Variants of an antibody Fv against an ANTAR domain-containing protein

The target is an ANTAR domain-containing protein from Methylobacteriaceae: MRAEQADHDIFEMLLRRTITESVIKGLDHGISGATDLVARLRHYARRARQEQLSPQTLQVIASARRLLGDRPGTRLAS

The starting Fv, with heavy and light chains each numbered sequentially: VH: QVQLVQSGAEVKKPGASVKVSCKASGYTFSYSSIHWVRQAPGQGLEWMGYIIPSYGFTKYNEKFKGKATMTSDTSASTAYMELSSLRSDDTAVYYCARTPGVFEPIAYWGQGTTVTVSS VL: DIVMTQSPSTLSASVGDRVTITCKASQSIDDNLAWYQQKPGKAPKLLISDASSLQSGVPSRFSGSGSGTEFTLTISSLQPDDFATYFCQQDLGGLYTFGQGTKLEIK

Structure prediction before any mutation:
Amino acid sequence: MRAEQADHDIFEMLLRRTITESVIKGLDHGISGATDLVARLRHYARRARQEQLSPQTLQVIASARRLLGDRPGTRLAS
Amino acid sequence: QVQLVQSGAEVKKPGASVKVSCKASGYTFSYSSIHWVRQAPGQGLEWMGYIIPSYGFTKYNEKFKGKATMTSDTSASTAYMELSSLRSDDTAVYYCARTPGVFEPIAYWGQGTTVTVSS
Amino acid sequence: DIVMTQSPSTLSASVGDRVTITCKASQSIDDNLAWYQQKPGKAPKLLISDASSLQSGVPSRFSGSGSGTEFTLTISSLQPDDFATYFCQQDLGGLYTFGQGTKLEIK
Repeated sequence: MRAEQADHDIFEMLLRRTITESVIKGLDHGISGATDLVARLRHYARRARQEQLSPQTLQVIASARRLLGDRPGTRLAS
Repeated sequence: QVQLVQSGAEVKKPGASVKVSCKASGYTFSYSSIHWVRQAPGQGLEWMGYIIPSYGFTKYNEKFKGKATMTSDTSASTAYMELSSLRSDDTAVYYCARTPGVFEPIAYWGQGTTVTVSS
Repeated sequence: DIVMTQSPSTLSASVGDRVTITCKASQSIDDNLAWYQQKPGKAPKLLISDASSLQSGVPSRFSGSGSGTEFTLTISSLQPDDFATYFCQQDLGGLYTFGQGTKLEIK
């Protein structure tokens, strides 16, 4: 139980860092297909909700999507 | 283009150790993970674990804890997996494989390294 | 641990056939399922992610469906290049589990 929670906390921290750095890299290095990064962030939002990740992680994903001009919330249909 | 190139085939005796390398090149989505997957002759795929080299974070399949040790050298863009106390049932092809990030499917595979353990 | 069970283990079919391979999870994994193709002596190749999302460069005759515990991979018109072993894989919670594989053979 506690080992699973610690792994979950570390996983969420790494996910948040990965998202942040991917957005920075995409903006700095012109990653082809801003559409591809937006699609990946939508996927992260869906997976984060399914796995019941923290509100902090959900907010990082939403903020990244807003920086890229994506409209959040259209995938909340369940 | 993304490439993973693994070290060559190994023949070992029971009780020995082996260290397989996996050199990554090409564009990477920031802080991708390197997975290790084994396939015994005529058998299916078995996930062993992953490492995120830039953070040094590892996650192991419980079956391989104490058996496998995953490390990396970011300056050489190389991941390693060491297997200890080899037995004949460790004979397999060992693949390294990469995801662009967490929650991503395993998409880019190395060519595999055959490890043969025989007395 | 989540166990992934594929059926059938071996499937014989002819060029042009429609084939379906099934993967069953021991508990719900929502749509967190991928399909891989592996030819002898080669590394696996990702075909489908998220149960139904076809990867770039994969022929449209491949499709995936399902959610929860039951998933299918369908090849609508089998081609000679499609004779291979197919694996499903789940990654819920950052733990990865493969099905045992389905070998698709020429009849």

All structures and binding outcomes here are computed predictions, and none comes from an experiment.

The first variant changes heavy phenylalanine 29 to aspartate and heavy phenylalanine 103 to glutamine, and predicted binding is weaker. In the starting design, heavy Phe103 in CDR-H3 lies against target Phe11, Leu15, Tyr44, Arg47, Glu51 and Leu53, and its backbone hydrogen bonds to target His43. Heavy Phe29 in CDR-H1 has no consistent contact. The variant cannot be placed reliably on the target, so its contacts are unknown. Removing a ring from a largely nonpolar patch is a plausible cause, though the two replacements are not separated. The starting design remains the baseline.

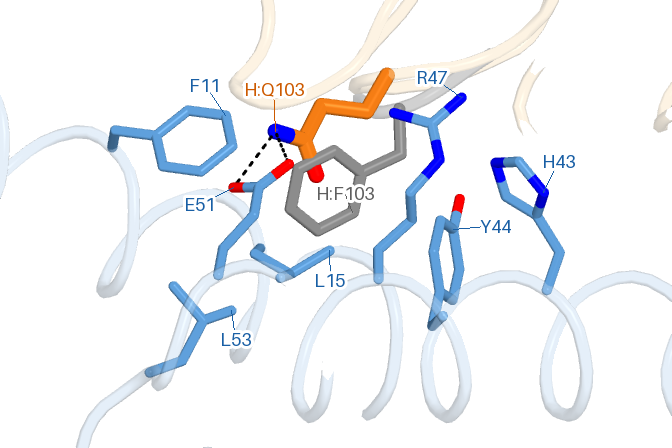
Heavy phenylalanine 103 to glutamine near target Phe11, Leu15, Tyr44 and Arg47, with the old side chain gray, the new one orange and target residues blue. The close-ups each come from a single predicted structure, whose polar contacts are dashed; the discussion ignores those that don't recur across predictions.

Changing heavy tyrosine 27 to valine is predicted to be tolerated. This CDR-H1 tyrosine has no lasting contact with the target, which may be why its ring can go. The variant's binding geometry is uncertain, however, and the replacement is not kept.

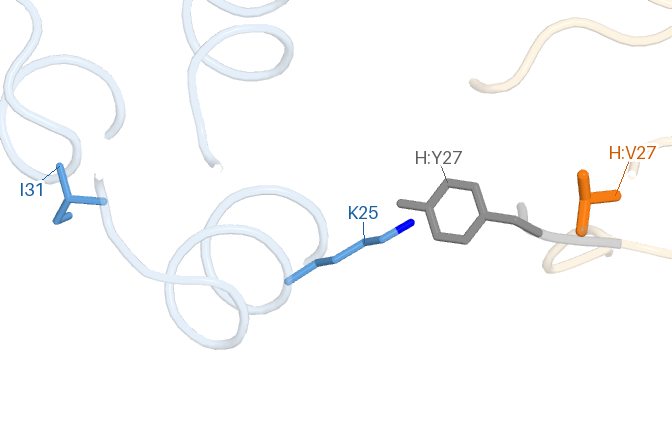
Heavy tyrosine 27 to valine, shown with target Lys25 and Ile31.

Heavy valine 102 to phenylalanine, together with heavy phenylalanine 103 to tyrosine, gives a large predicted gain. Heavy Val102 reaches only target Phe11 and Leu15, whereas phenylalanine also covers Leu14, Thr18 and Tyr44 and makes a backbone hydrogen bond to Tyr44. Heavy Tyr103 keeps most of the old ring's contacts but leaves target Leu15 and Leu53. Hydrogen bonds from heavy Glu104 to target Tyr44 and from light Asn32 to target Arg47 disappear. Fuller burial of the nonpolar helical surface probably outweighs these losses, although the credit belongs to the pair. Both replacements enter the baseline.

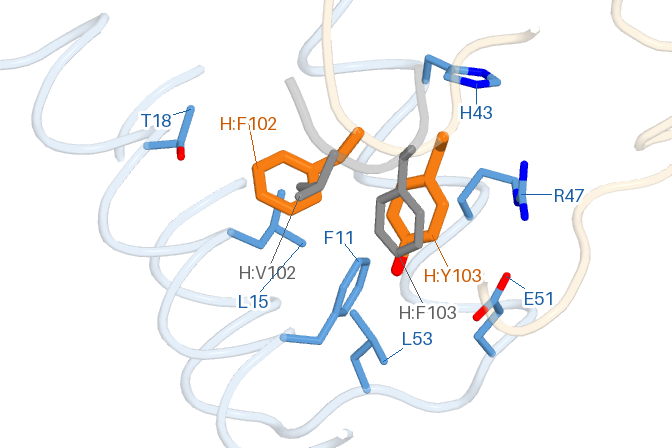
Heavy valine 102 to phenylalanine and phenylalanine 103 to tyrosine, with target Phe11, Leu15, Thr18, His43 and Arg47.

With heavy proline 100 to serine, predicted binding is essentially unchanged. The CDR-H3 proline only grazes target Ile31 and Arg40, and serine makes no consistent contact. Heavy Tyr31 now meets target Thr18, while the backbone of heavy Phe102 loses its hydrogen bond to target Tyr44, suggesting that this bond is dispensable. The baseline keeps proline.

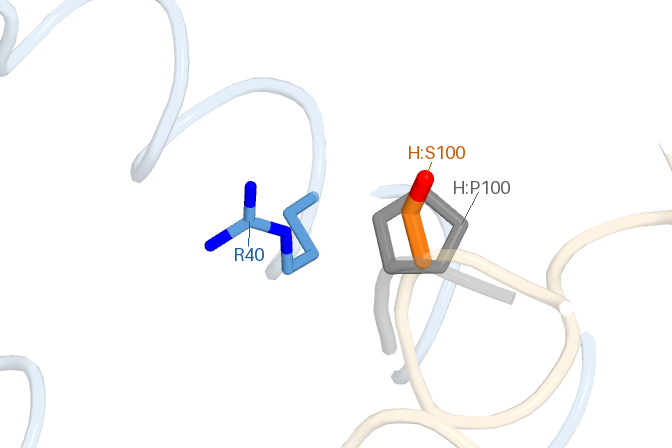
Heavy proline 100 to serine, beside target Arg40.

Light aspartate 30 to tyrosine is predicted to strengthen binding. Both side chains at this CDR-L1 position rest against target Gln50, so the pattern of contacts does not explain the gain. A ring may offer the glutamine a broader surface, or removing a negative charge near target Glu51 may help. Light Tyr30 is carried forward.

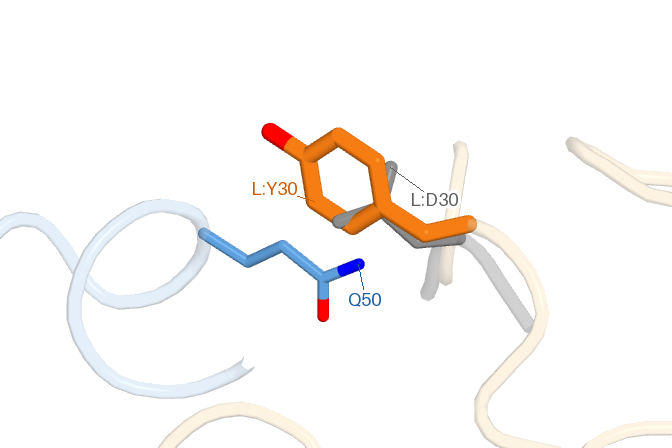
Light aspartate 30 to tyrosine, beside target Gln50.

The combination of heavy tyrosine 31 to glycine and light leucine 92 to asparagine is computed to be favorable. Both positions actually lose contact. Heavy Tyr31 in CDR-H1 lies against target Glu21 and hydrogen bonds to it, while glycine merely brushes target Thr18. Light Leu92 in CDR-L3 rests on target Glu51, while asparagine only skims Arg47 and Glu51.

The new contacts arise elsewhere: heavy Phe29 settles against target Thr18 and Arg40, and heavy Tyr55 hydrogen bonds to Thr18. Removing a bulky side chain may let the neighboring heavy loops sit closer, but neither replacement is tested alone. Both join the baseline.

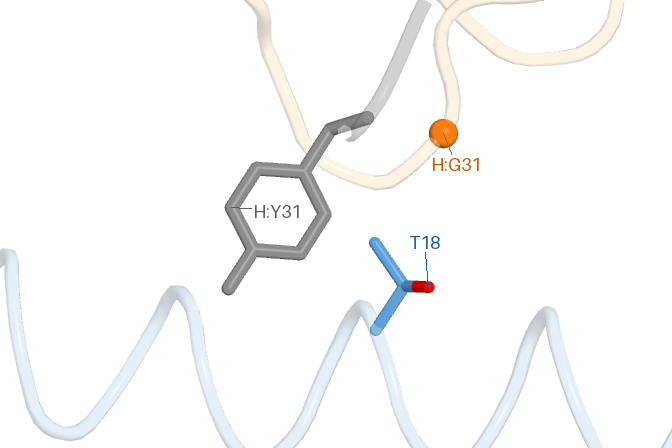
Heavy tyrosine 31 to glycine near target Thr18, with the old binder superimposed on the new pose.

Heavy phenylalanine 29 to tyrosine is computed to be neutral. The ring stays against target Thr18 and Arg40 and adds a hydrogen bond to target Tyr44. A hydroxyl must give up water to form such a bond, which may cancel the benefit. Phenylalanine stays in the baseline.

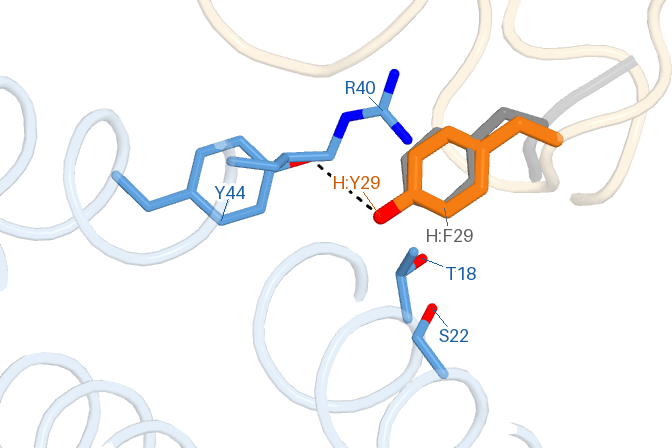
Heavy phenylalanine 29 to tyrosine, among target Thr18, Ser22, Arg40 and Tyr44.

Heavy phenylalanine 102 to leucine, together with heavy tyrosine 103 to phenylalanine, gives a large predicted loss. Leucine retains target Leu15 but gives up Phe11, Leu14, Thr18 and Tyr44. Heavy Phe103 picks up target Leu15 and Leu53 and lacks the backbone hydrogen bond to target Arg47 that the baseline tyrosine makes. The backbone of light Asp91 bonds to that arginine instead. Heavy Phe29 also loses its contacts, and heavy Tyr55 its bond to target Thr18. The smaller leucine probably leaves the nonpolar patch underfilled, though a contribution from heavy position 103 cannot be excluded. Neither replacement is kept.

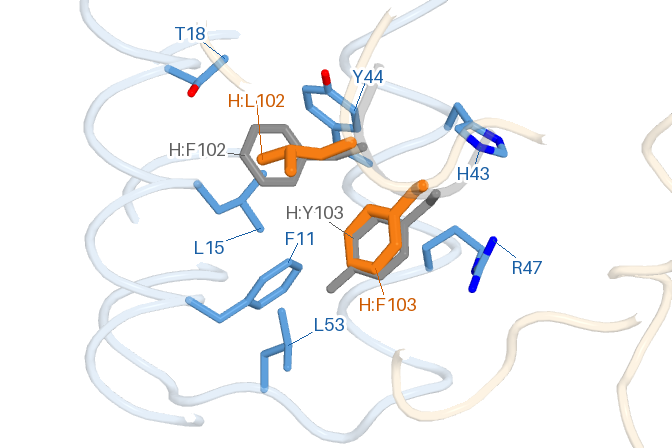
Heavy phenylalanine 102 to leucine and tyrosine 103 to phenylalanine, with target Phe11, Leu15, Thr18, Tyr44 and Arg47.

Pairing light aspartate 31 to asparagine with light asparagine 92 to arginine leaves predicted binding about the same. The salt bridge from light Asp31 in CDR-L1 to target Arg46 becomes a hydrogen bond, so a neutral polar partner may suffice there. Light Arg92 has only glancing contact with target Glu51 and forms no salt bridge despite the opposite charges. The baseline is unchanged.

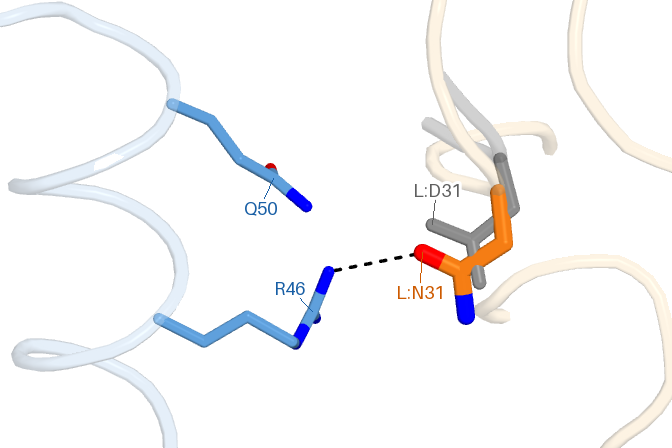
Light aspartate 31 to asparagine, with target Arg46 and Gln50.

Light asparagine 32 to tyrosine is predicted to be damaging. The CDR-L1 asparagine lies against target Arg47 and hydrogen bonds to target Gln50. Tyrosine preserves both interactions and adds packing and a hydrogen bond with target Glu51, while light Asp50 gains a salt bridge to Arg47. However, the backbone of light Gly93 loses its bond to target Glu51, and heavy Phe57 leaves target Phe11. The larger ring may shift the whole Fv, so that local gains cost contacts elsewhere. Asparagine is retained.

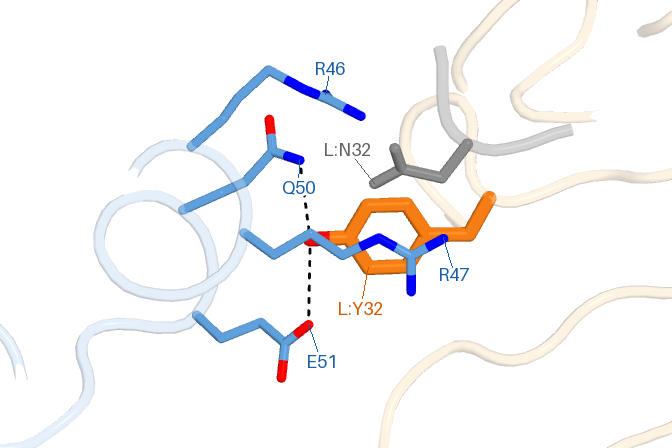
Light asparagine 32 to tyrosine, among target Arg46, Arg47, Gln50 and Glu51.

Changing light asparagine 92 to tyrosine makes no clear difference to predicted binding. Where asparagine hardly reaches the target, tyrosine lies against target Gln50 and Glu51 and hydrogen bonds to the Gln50 backbone. Light Asp91 also gains a backbone bond to target Arg47. These additions may be too exposed to solvent to matter, and the variant is set aside.

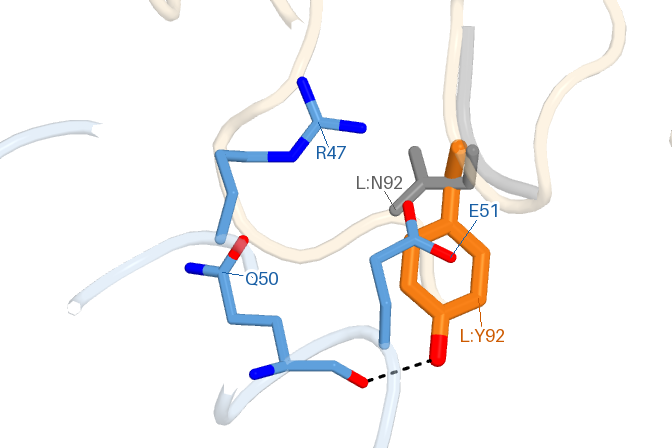
Light asparagine 92 to tyrosine, with target Arg47, Gln50 and Glu51.

The combination of heavy tyrosine 55 to aspartate and heavy glutamate 104 to isoleucine is computed to be strongly unfavorable. Heavy Tyr55 in CDR-H2 covers target Leu14 and Arg17 and hydrogen bonds to Thr18, whereas aspartate offers only a salt bridge to Arg17. In CDR-H3, isoleucine trades the salt bridge with target Arg40 for faint contact with Arg40, His43 and Tyr44.

Heavy Phe29 disengages, and heavy Phe57 loses target Phe11. Target Asp7 gains a salt bridge with heavy Lys59 but also comes near the like charge of heavy Glu62, and heavy Phe102 regains its backbone bond to target Tyr44. The new polar contacts apparently cannot make up for the lost packing, though either replacement could be responsible. The baseline stands.

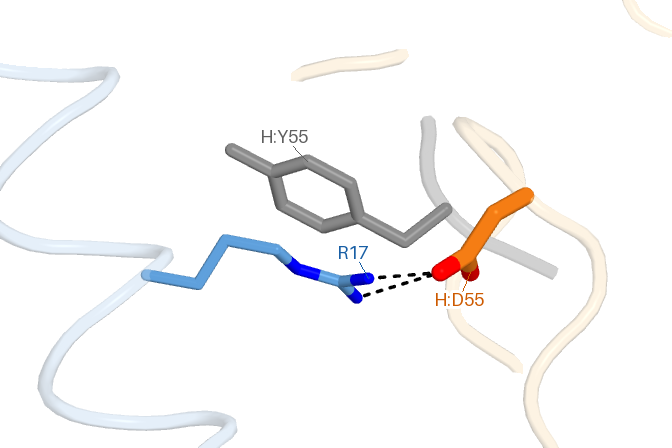
Heavy tyrosine 55 to aspartate near target Arg17, with the old binder superimposed on the new pose.

Heavy phenylalanine 57 to tyrosine is predicted to be tolerated. Either ring at this CDR-H2 position covers target Ile10, Phe11 and Leu14. Tyrosine also contacts and hydrogen bonds to target Asp7, which gains a salt bridge with heavy Lys59. The shared nonpolar packing seems to matter more than these polar additions, and phenylalanine stays.

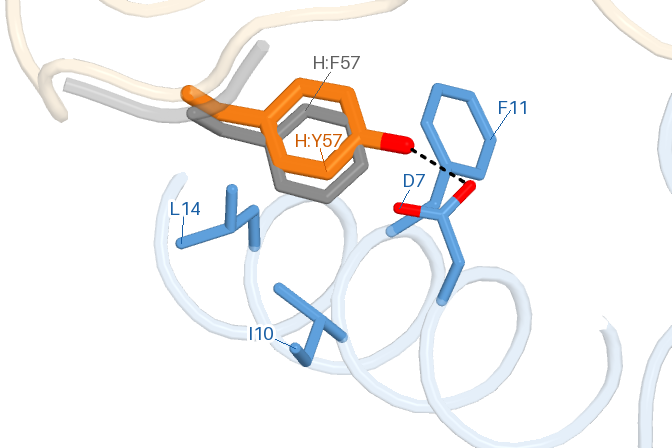
Heavy phenylalanine 57 to tyrosine, with target Asp7, Ile10, Phe11 and Leu14.

Heavy serine 30 to threonine with light asparagine 92 to phenylalanine brings neither a predicted gain nor a loss. The CDR-H1 serine skims target Thr18 and Glu21, and threonine sits more firmly against Thr18. Light Phe92 meets target Gln50 and Glu51, and light Asp91 again gains a backbone bond to target Arg47. As with tyrosine at light position 92, the extra contact seems to add little. Neither replacement is adopted.

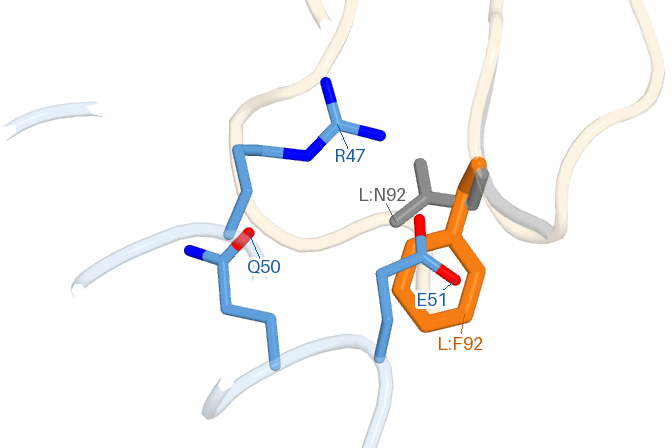
Light asparagine 92 to phenylalanine, with target Arg47, Gln50 and Glu51.

With heavy phenylalanine 29 to threonine, predicted binding stays level with the baseline. The ring's contacts with target Thr18 and Arg40 vanish, as does the salt bridge from heavy Glu104 to Arg40. Neither appears essential, which cautions against attributing the earlier gain with heavy Gly31 and light Asn92 to the packing of heavy Phe29. Threonine is not carried forward.

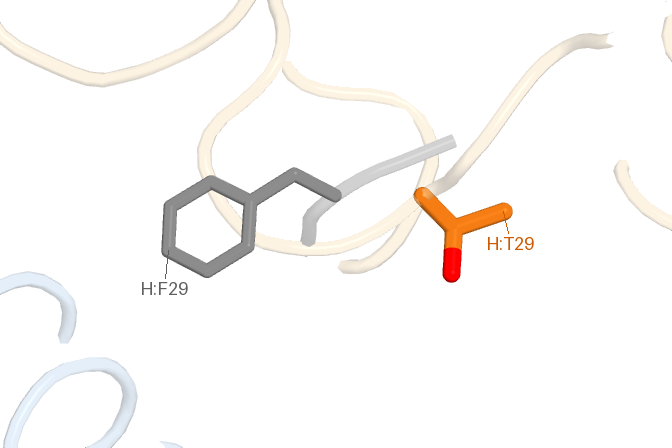
Heavy phenylalanine 29 to threonine, with the old binder superimposed on the new pose and no target residue near enough to draw.

Heavy proline 100 to glycine is computed to be neutral. Both residues make only marginal contact with target Arg40. Taken with the serine variant, this suggests that the loop does not depend on proline's rigidity here. The baseline is kept.

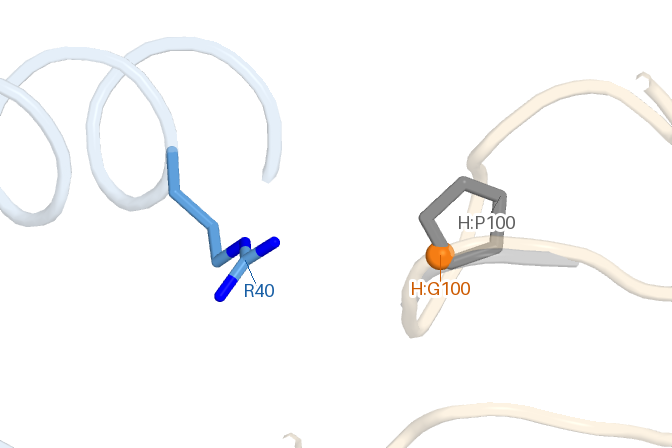
Heavy proline 100 to glycine, beside target Arg40.

The combination of heavy tyrosine 55 to serine and heavy glutamate 104 to tyrosine is predicted to be tolerated. Serine keeps target Leu14 but loses Arg17 and Thr18. Heavy Tyr104 replaces the salt bridge with packing against target Arg40 and His43. The backbone of heavy Pro100 now bonds to Arg40, and heavy Tyr103 exchanges target Tyr44 for Leu53. Heavy Tyr55 and Glu104 can therefore be replaced together. The earlier loss with aspartate and isoleucine may reflect a charge placed near target Leu14, poor packing against Arg40, or both. This variant is not adopted.

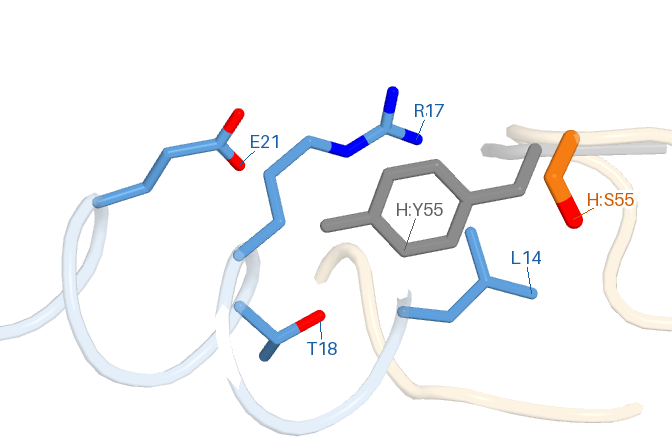
Heavy tyrosine 55 to serine, with target Leu14, Arg17, Thr18 and Glu21.

The best design overall carries heavy Gly31, Phe102 and Tyr103 with light Tyr30 and Asn92. Its predicted binding is much stronger than that of the starting design, and its interface is modelled with moderate confidence.

Its sequence is: VH: QVQLVQSGAEVKKPGASVKVSCKASGYTFSGSSIHWVRQAPGQGLEWMGYIIPSYGFTKYNEKFKGKATMTSDTSASTAYMELSSLRSDDTAVYYCARTPGFYEPIAYWGQGTTVTVSS VL: DIVMTQSPSTLSASVGDRVTITCKASQSIYDNLAWYQQKPGKAPKLLISDASSLQSGVPSRFSGSGSGTEFTLTISSLQPDDFATYFCQQDNGGLYTFGQGTKLEIK

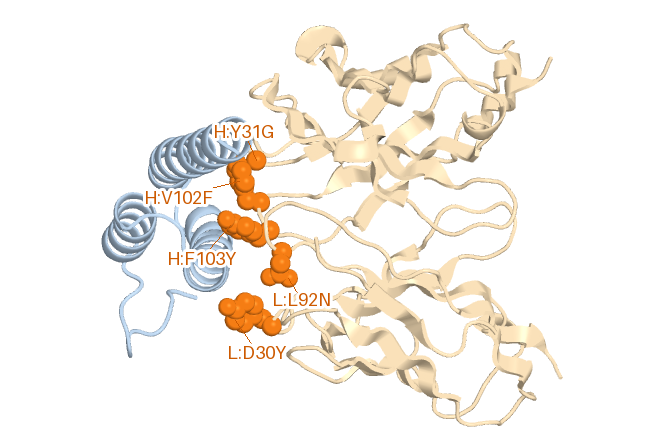
The whole final complex, with the target pale blue, the binder pale orange and side chains that differ from the start as orange spheres.

Against this target, the predictions favor an aromatic core in CDR-H3. Heavy Phe102 and Tyr103, supported as a pair, cover target Phe11, Leu14, Leu15, Thr18, Tyr44 and Arg47. Phenylalanine or tyrosine at heavy position 57 extends that cover to target Ile10. On the polar side, they favor light Tyr30 against target Gln50 and a compact light Asn32 by target Arg47. Light Asp91 pairs with that arginine, the light Gly93 backbone bonds to target Glu51, and light position 31 supplies an acidic or neutral polar partner for target Arg46.

Heavy Gly31 and light Asn92 are favored together, although light position 92 accepts varied side chains, as do heavy positions 29 and 100. The predictions argue against the paired replacements that remove a ring from heavy position 102 or 103, against tyrosine at light position 32, and against heavy Asp55 combined with Ile104. Extra hydrogen bonds and salt bridges around the core bring little predicted benefit, so the priority is to keep the target's nonpolar helical face well covered.